# Editing a minibinder against a Lactobacillaceae nucleotide kinase

The site on this nucleotide kinase from Lactobacillaceae posed a problem of mixed chemistry. Its mostly helical surface placed aliphatic side chains and prolines beside hydroxyl groups and a glutamate, so a binder had to cover nonpolar ground without stranding polar groups away from water.

Target sequence: MTGLIVMEKTLYFIGGPMGAGKTAVSKVLLQQLPNAVMLDGDWCWVMDPFVVNEQTKTMVIGNIHHLLNAFIAEPDLKNIIFCWVMDEQTIIDTVLAGLTLENVALVNISLVPSVTKLTENITADVQNGIRTAEAIPAAIARLPKFAMVDSIKLDTTHLSPLEAAGKIRQLSTGR

Starting minibinder, 63 residues: MNPEILIILQAFALEYGFTEEQYEELLEALAEKLGVDFDKKPPLEVARAVDELVRTGKVKSNR

The predicted pose of the binder on its target:
């Protein structure tokens, strides 16, 4: 069986700090990859009131597992994109542990721009009313954590979302 | 120092591999470039100033 296993689907993990461009890069991948679907882990936290405890964390992880496994099982989907901060290996391991990955290739990427580029991105988001200024130090403080994560680090400092998505696609074709 | 700016400068120390001495040189160079109240400047202005000081050799990088 080993020589006959065909990777019918690819799962992309697109990690990185807030403001790194995960959503923009994921959307480009969604538009360019055939038979693609996208999940942003933050969509599973859209609730009012916003309640974070062990029970809601368990619920959110379970919902992520359910959605990703449903995408994996769907014959018409070939490329599954999951974007989330994922700055700790335990988060990545927890998501993977609940997935059925027998014929699924994983491409695990963290977007890691420079401090200045990340500051620039979040400053633009604040100016556009998308984030508060407190997001700048919050995201910057987490940037070093990606060095400890078992992912391919993509330096996006000088890359557009289109260029970053292109490099990610090259990794999935074995190169 | 403004804690938000301190976080940013500490991140630069990791990015560029600054020693304690190089970090102190950075603070002095920022004060010369932006004024002694540089920690009251917008974060992006401070960040760009750090990169310029490294690019021009005013502060050495160990990257």
């Amino acid at each position: 069986m080993t020589g006959l296993i065909v990777m019918e689907k690819t799962l992309y993990f697109i990690g990185g700090p807030m403001g790194a461009g995960k959503t923009a890069v994921s959307k480009v991948l969604l538009q360019q990859l055939p038979n693609a679907v996208m999940l942003d882990g933050d969509w599973c936290w859209v609730m009012d009131p916003f309640v974070v405890n062990e029970q809601t964390k368990t619920m959110v992880i379970g919902n992520i597992h359910h959605l990703l496994n449903a995408f994996i099982a769907e014959p018409d989907l070939k490329n599954i994109i999951f974007c989330w901060v994922m700055d700790e290996q335990t988060i990545i391991d927890t998501v993977l542990a609940g997935l059925t990955l027998e014929n699924v290739a994983l491409v695990n990427i963290s977007l890691v721009p420079s401090v200045t580029k990340l500051t620039e991105n979040i400053t633009a988001d604040v100016q556009n009313g998308i984030r508060t200024a407190e997001a700048i130090p919050a995201a910057i403080a987490r940037l070093p954590k990606f060095a400890m994560v078992d992912s391919i680090k993509l330096d996006t400092t000088h890359l557009s979302p289109l260029e970053a998505a292109g490099k990610i696609r090259q990794l999935s074709t074995g190169r | 120092m403004n804690p938000e700016i301190l976080i940013i400068l500490q991140a630069f120390a990791l990015e560029y591999g600054f020693t304690e001495e190089q970090y102190e040189e950075l603070l002095e160079a920022l004060a010369e470039k932006l004024g002694v109240d540089f920690d009251k400047k917008p974060p992006l202005e401070v960040a760009r100033a750090v990169d310029e000081l490294v690019r021009t050799g005013k502060v050495k990088s160990n990257r």

All structures and binding outcomes described here were predicted computationally, and none was measured. Residues numbered 114 and above belong to the target, and all others to the binder. The starting design met the site with helices 1 and 3 and served as the first lead. Each variant was built from the current lead and compared with it.

## 1. Positions 12 and 15

Changing F to V at position 12 and E to Q at position 15 left predicted affinity about level. V12 still touched the target's V115, while Q15 kept the hydrogen bond to the V115 backbone and the contact with S114 but stopped packing against V115. Elsewhere, I7 reached I140, R48 added packing against E120, and L44 lost T123. These shifts may have offset one another, and the starting design remained the lead.

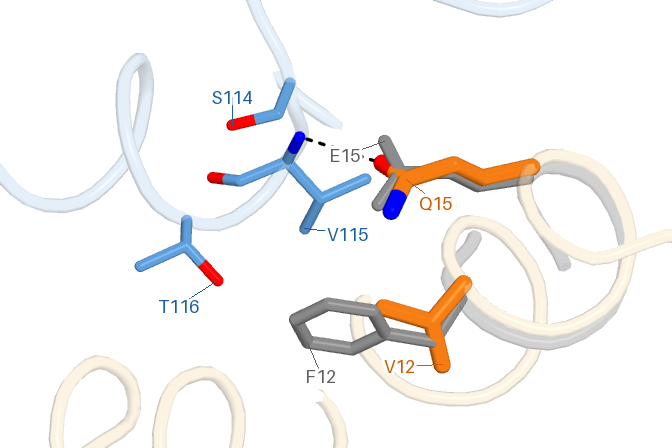
F to V at position 12 and E to Q at position 15, with old side chains gray, new ones orange, and target S114, V115 and T116 blue. These views use one predicted model apiece and draw its polar contacts as dashes; the description keeps to bonds found in a majority of the models.

## 2. Positions 8 and 44

With I to P at position 8 and L to N at position 44, predicted affinity fell steeply. I8 had rested on the target's I140, and L44 had spanned T119, E120 and T123. The variant could not be placed reliably on the target. Proline can disrupt a helix and asparagine offers less nonpolar surface than leucine, so either edit could have been responsible.

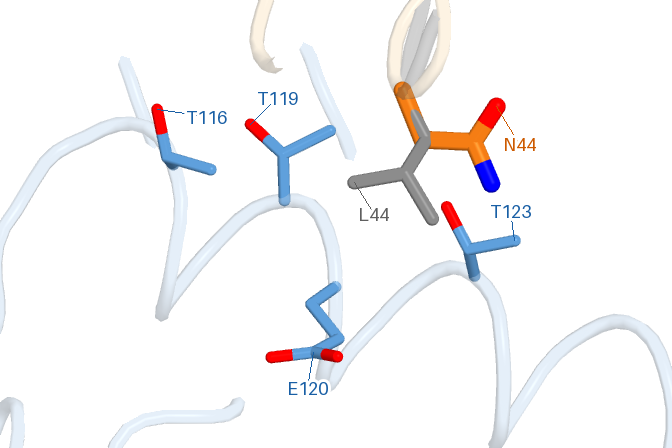
L to N at position 44, overlaid on the earlier pose near target T119, E120 and T123.

## 3. Positions 4, 44 and 48

This variant combined E to N at position 4, L to R at position 44 and R to T at position 48, and predicted affinity fell sharply. In the lead, E4 touched P137, L44 lay against the target helix, and R48 formed a salt bridge with E120. No convincing bound arrangement emerged afterward, perhaps because leucine packing and the neighboring charge pair were disturbed together.

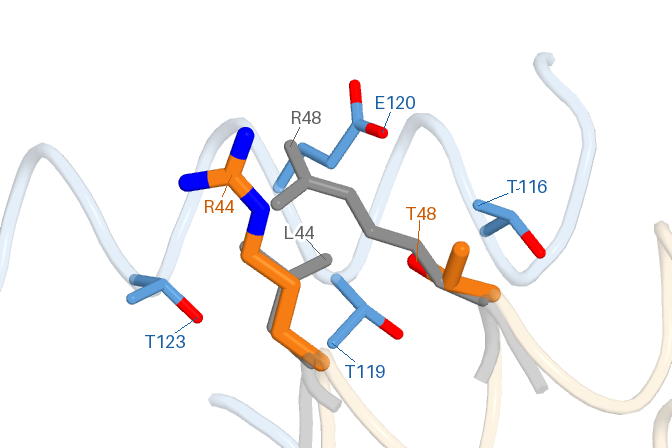
L to R at position 44 and R to T at position 48, beside target T119, E120 and T123.

## 4. Positions 7, 12 and 47

The edits I to A at position 7, F to I at position 12 and A to L at position 47 brought a large fall in predicted affinity. I7 had covered P137 and A141, F12 had met V115, and A47 had sat against T116, hydrogen bonding to it through its backbone. The new placement was uncertain. Lost packing on helix 1 and crowding at T116 were both plausible causes.

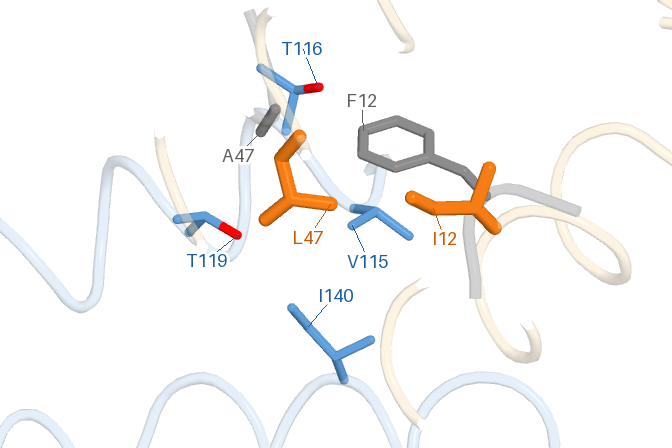
A to L at position 47 and F to I at position 12, with target V115, T116, T119 and I140.

## 5. Positions 5 and 36

After I to M at position 5 and V to E at position 36, predicted affinity rose. Position 5 lay in helix 1 and position 36 in a loop, and neither made a persistent target contact before or after, so the contacts did not explain the gain. Both edits were carried forward in the new lead.

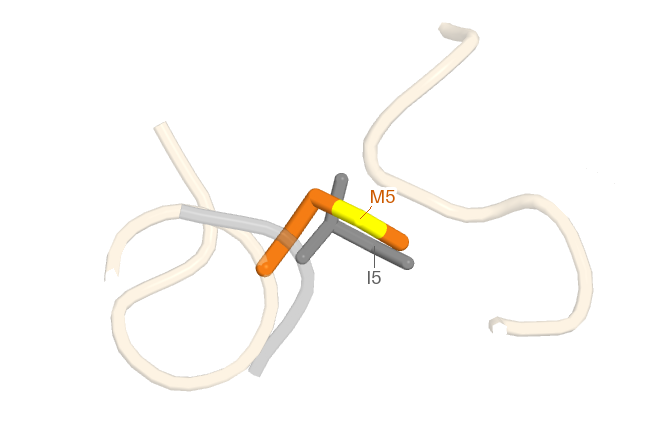
I to M at position 5, with no target residue near enough to draw.

## 6. Positions 7, 15 and 47

Combining I to W at position 7, E to M at position 15 and A to L at position 47 made predicted affinity fall far below that of the current lead. No dependable complex was obtained. Methionine could not reproduce the hydrogen bond from E15 to the target's V115 backbone, and the larger residues may have fitted poorly where I7 met P137 and A141 and where A47 met T116.

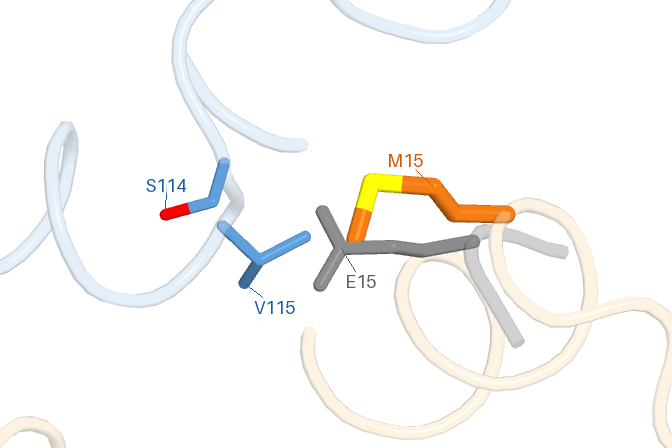
E to M at position 15, superimposed on the earlier pose beside target S114 and V115.

## 7. Positions 8 and 12

When I to W at position 8 accompanied F to V at position 12, predicted affinity fell heavily. The current lead had I8 against I140 and F12 against V115 and T116, whereas the variant had no well-defined position on the target. V12 had been tolerated in variant 1, which cast suspicion on the bulky tryptophan, although that edit was not tested alone.

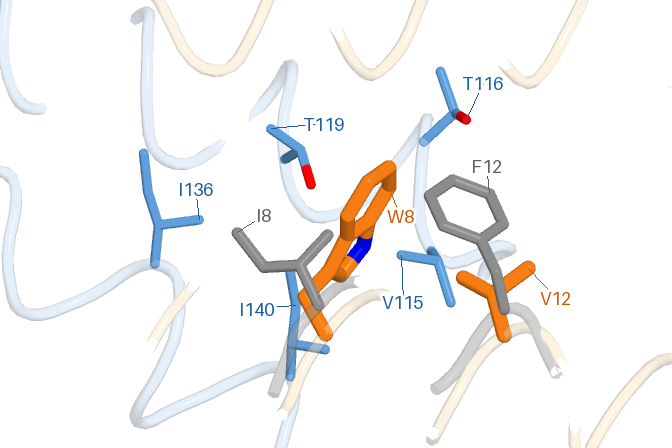
I to W at position 8 and F to V at position 12, overlaid on the earlier pose near target V115, T116 and I140.

## 8. Positions 12 and 44

Pairing F to W at position 12 with L to N at position 44 produced a steep fall in predicted affinity. The complex was too uncertain to show what replaced the old contacts. Tryptophan may have been too large for the space beside V115 and T116, and a short polar amide may have been a poor substitute for leucine across T119, E120 and T123.

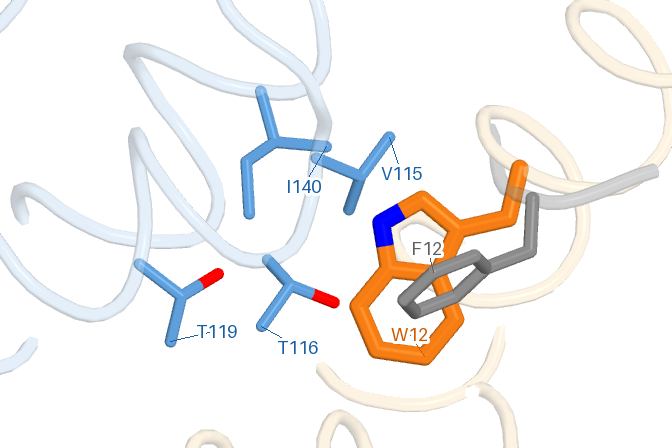
F to W at position 12, laid over the earlier pose with target V115, T116, T119 and I140.

## 9. Positions 7 and 48

The edits were I to L at position 7 and R to N at position 48, and predicted affinity fell. L7 kept the contact with the target's A141 but lost P137, suggesting that side-chain shape mattered even at equal size. N48 gave up the salt bridge to E120 and only grazed T116. The two losses could not be weighed separately.

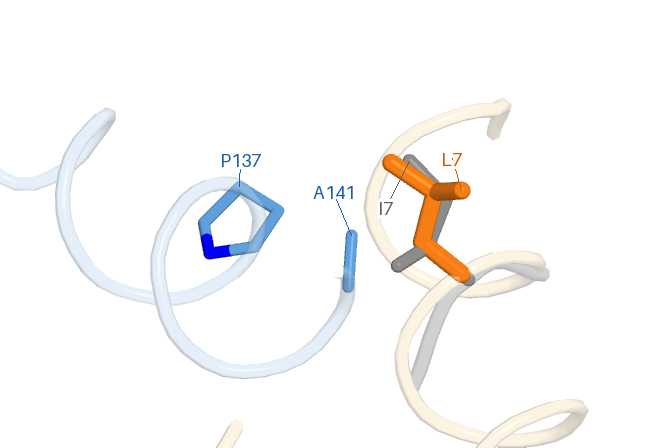
I to L at position 7, next to target P137 and A141.

## 10. Positions 12 and 14

With F to D at position 12 and L to G at position 14, predicted affinity fell. D12 still touched V115 but no longer reached T116, and G14 lost the contact that leucine had made with P144. A carboxylate beside a valine, reduced nonpolar coverage and a flexible glycine within helix 1 could each have contributed.

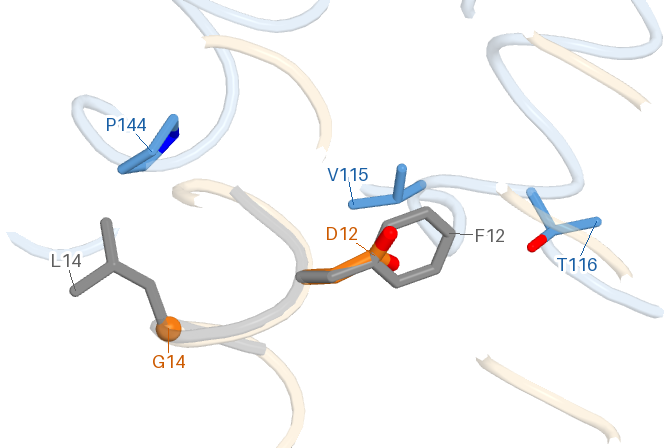
F to D at position 12 and L to G at position 14, with target V115, T116 and P144.

## 11. Positions 44 and 51

Changing L to I at position 44 and D to R at position 51 caused predicted affinity to fall sharply. L44 had covered T119, E120 and T123, and D51 had hydrogen bonded to T116, but the variant settled into no reliable pose. Isoleucine branches nearer the backbone than leucine, and arginine replaces a short acceptor with a long donor, so either might have unseated helix 3.

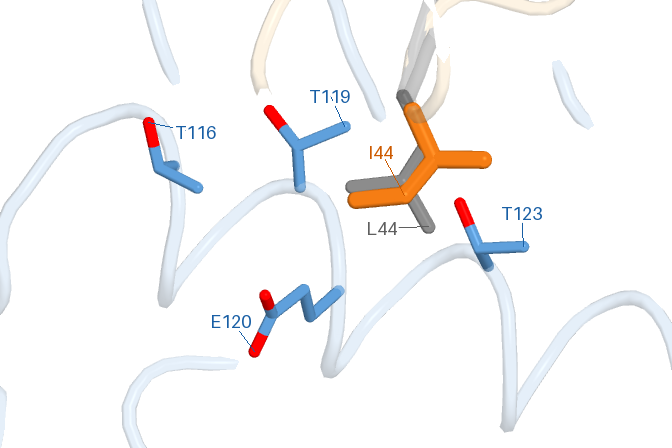
L to I at position 44, facing target T119, E120 and T123.

## 12. Positions 4 and 15

Following E to I at position 4 and E to D at position 15, predicted affinity fell a long way. I4 kept the contact with P137 and removed a negative charge that had sat near the target's E134. D15 merely brushed V115, losing both the backbone hydrogen bond and the packing against S114. Since glutamine had preserved that bond in variant 1, aspartate probably lacked the reach, though a cost from I4 could not be excluded.

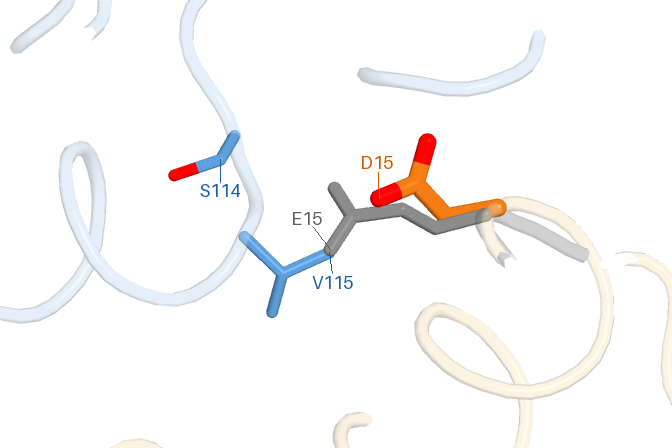
E to D at position 15, beside target S114 and V115.

## 13. Positions 11, 48 and 51

This variant carried A to M at position 11, R to D at position 48 and D to T at position 51, and its predicted affinity fell greatly. A11 had nestled against V115, R48 had paired with E120, and D51 had bonded to T116. Without a trustworthy new pose, crowding by methionine, repulsion between D48 and E120, and loss of the T116 bond all remained possible explanations.

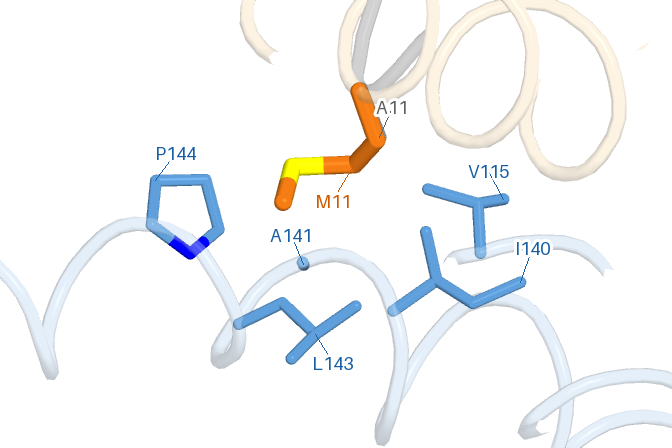
A to M at position 11, superimposed on the earlier pose among target V115, I140, A141 and P144.

## 14. Positions 7, 39 and 55

Together, I to E at position 7, D to S at position 39 and R to K at position 55 made predicted affinity rise. E7 lay against P137 and A141 as isoleucine had, presumably using its methylene groups. Loop position 39 and position 55 in helix 3 had no lasting target contact in either design. The contacts offered no clear reason for the rise, and all three edits entered the current lead.

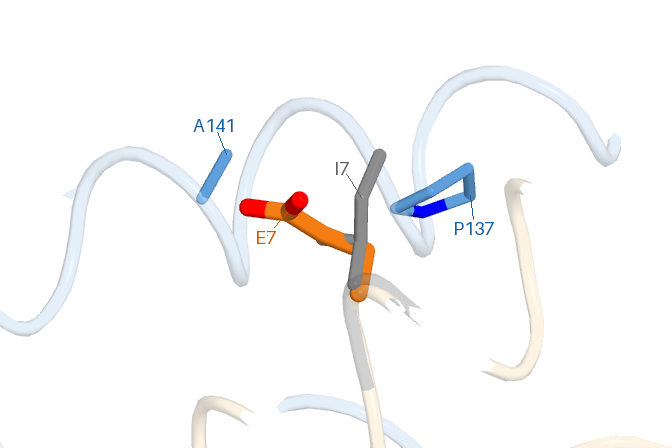
I to E at position 7, with target P137 and A141.

## 15. Positions 48 and 51

With R to E at position 48 and D to E at position 51, predicted affinity fell steeply. The salt bridge to the target's E120 gave way to a close approach of like charges. E51 still touched and hydrogen bonded to T116, but the bond from the A47 backbone to T116 disappeared. Repulsion was a likely contributor, and the longer side chain at position 51 may also have shifted helix 3.

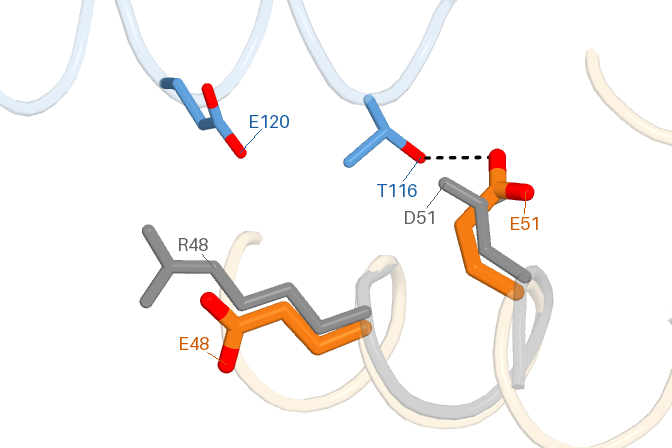
R to E at position 48 and D to E at position 51, opposite target T116 and E120.

## 16. Positions 8 and 47

The edits I to L at position 8 and A to T at position 47 led to a large fall in predicted affinity. I8 had packed against I140 and A47 against T116, and the variant's placement was unresolved. Leucine might have fitted I140 less well, or a branched threonine might have obstructed the close backbone approach to T116.

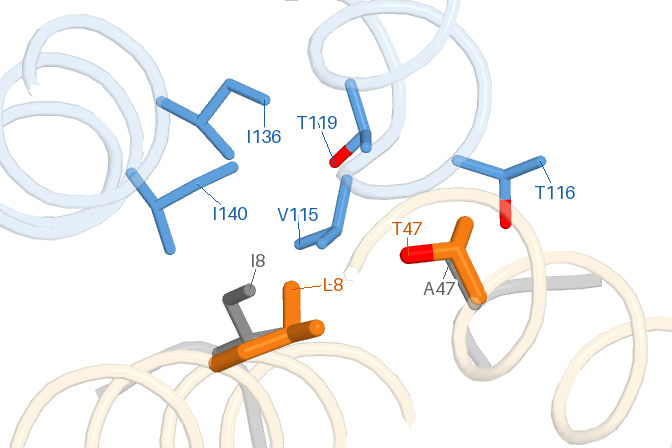
A to T at position 47 and I to L at position 8, near target T116, I136 and I140.

## 17. Positions 4 and 7

When E to N at position 4 was combined with E to I at position 7, predicted affinity rose. The contacts were unchanged, with N4 on P137 and the restored I7 on P137 and A141. Removing negative charge beside this nonpolar patch may have helped, but E7 had itself arrived in an improved variant, and neither edit was isolated. Both were kept in the new lead.

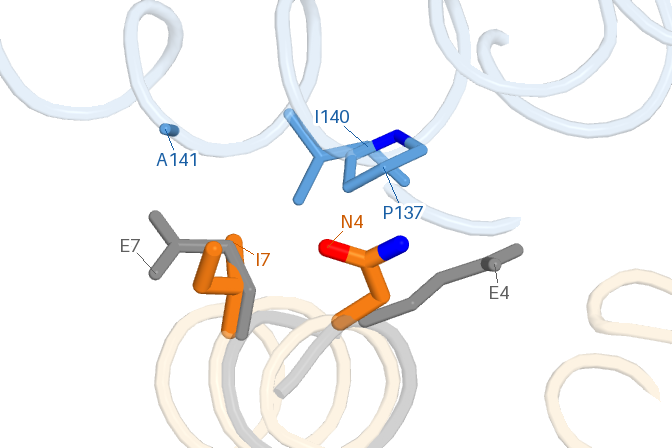
E to N at position 4 and E to I at position 7, alongside target P137, I140 and A141.

## 18. Positions 4 and 44

After N to W at position 4 and L to Y at position 44, predicted affinity fell sharply. W4 maintained the contact with P137, whereas Y44 touched only T123, having lost T119 and E120. The rigid aromatic ring seemed less able than leucine to lie along the target helix, although tryptophan may have added its own penalty.

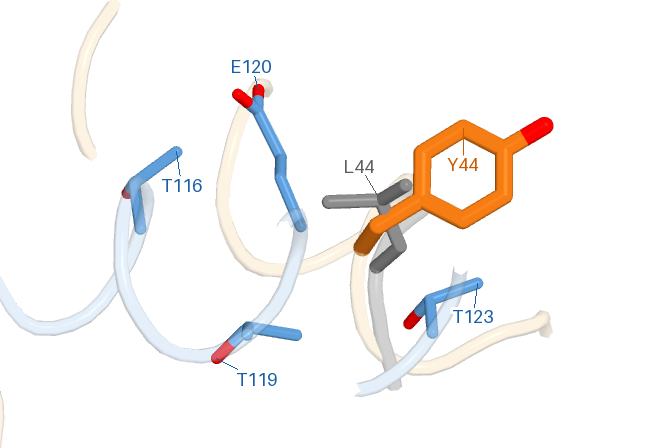
L to Y at position 44, beside target T119, E120 and T123.

## The final design and what the target favors

Variant 17 was the best design overall, with predicted affinity far above the start and a confidently modelled interface. It retained E to N at position 4, I to M at position 5, V to E at position 36, D to S at position 39 and R to K at position 55. Of these positions, only 4 steadily touched the target, so the contacts left the gain largely unexplained.

Final sequence: MNPNMLIILQAFALEYGFTEEQYEELLEALAEKLGEDFSKKPPLEVARAVDELVKTGKVKSNR

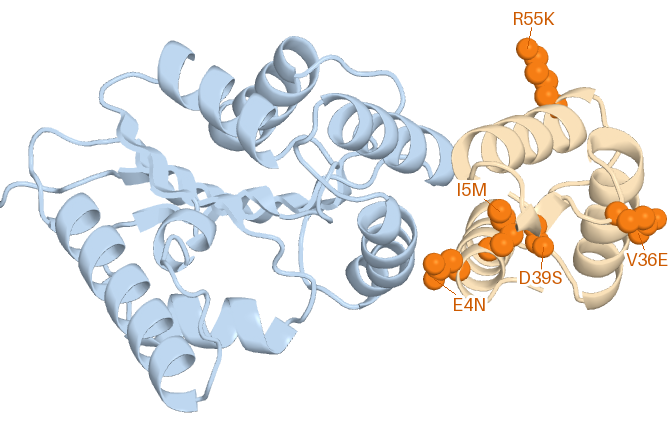
The final complex, with the target pale blue, the binder pale orange, and side chains that differ from the start as orange spheres.

On helix 1, the predictions favored nonpolar coverage of the target: I7 on P137 and A141, I8 on I140, F12 on V115 and L14 on P144, with a neutral N4 beside P137. There was some latitude, as glutamate at position 7 and valine at position 12 each appeared in a variant that held or raised predicted affinity. Position 15 appeared to need a polar side chain long enough to reach the V115 backbone, such as glutamate or glutamine.

On helix 3, they favored P43 against I136, leucine at position 44 across T119, E120 and T123, a small A47 and a hydrogen-bonding D51 at T116, and a positive R48 opposite E120. Because edits always came in groups, these preferences were inferences. On that evidence, the predictions argued against proline or glycine at the contact positions of helix 1, added bulk at positions 8, 11 and 47, a shorter side chain at 15, replacing L44, and an acid facing the target's E120.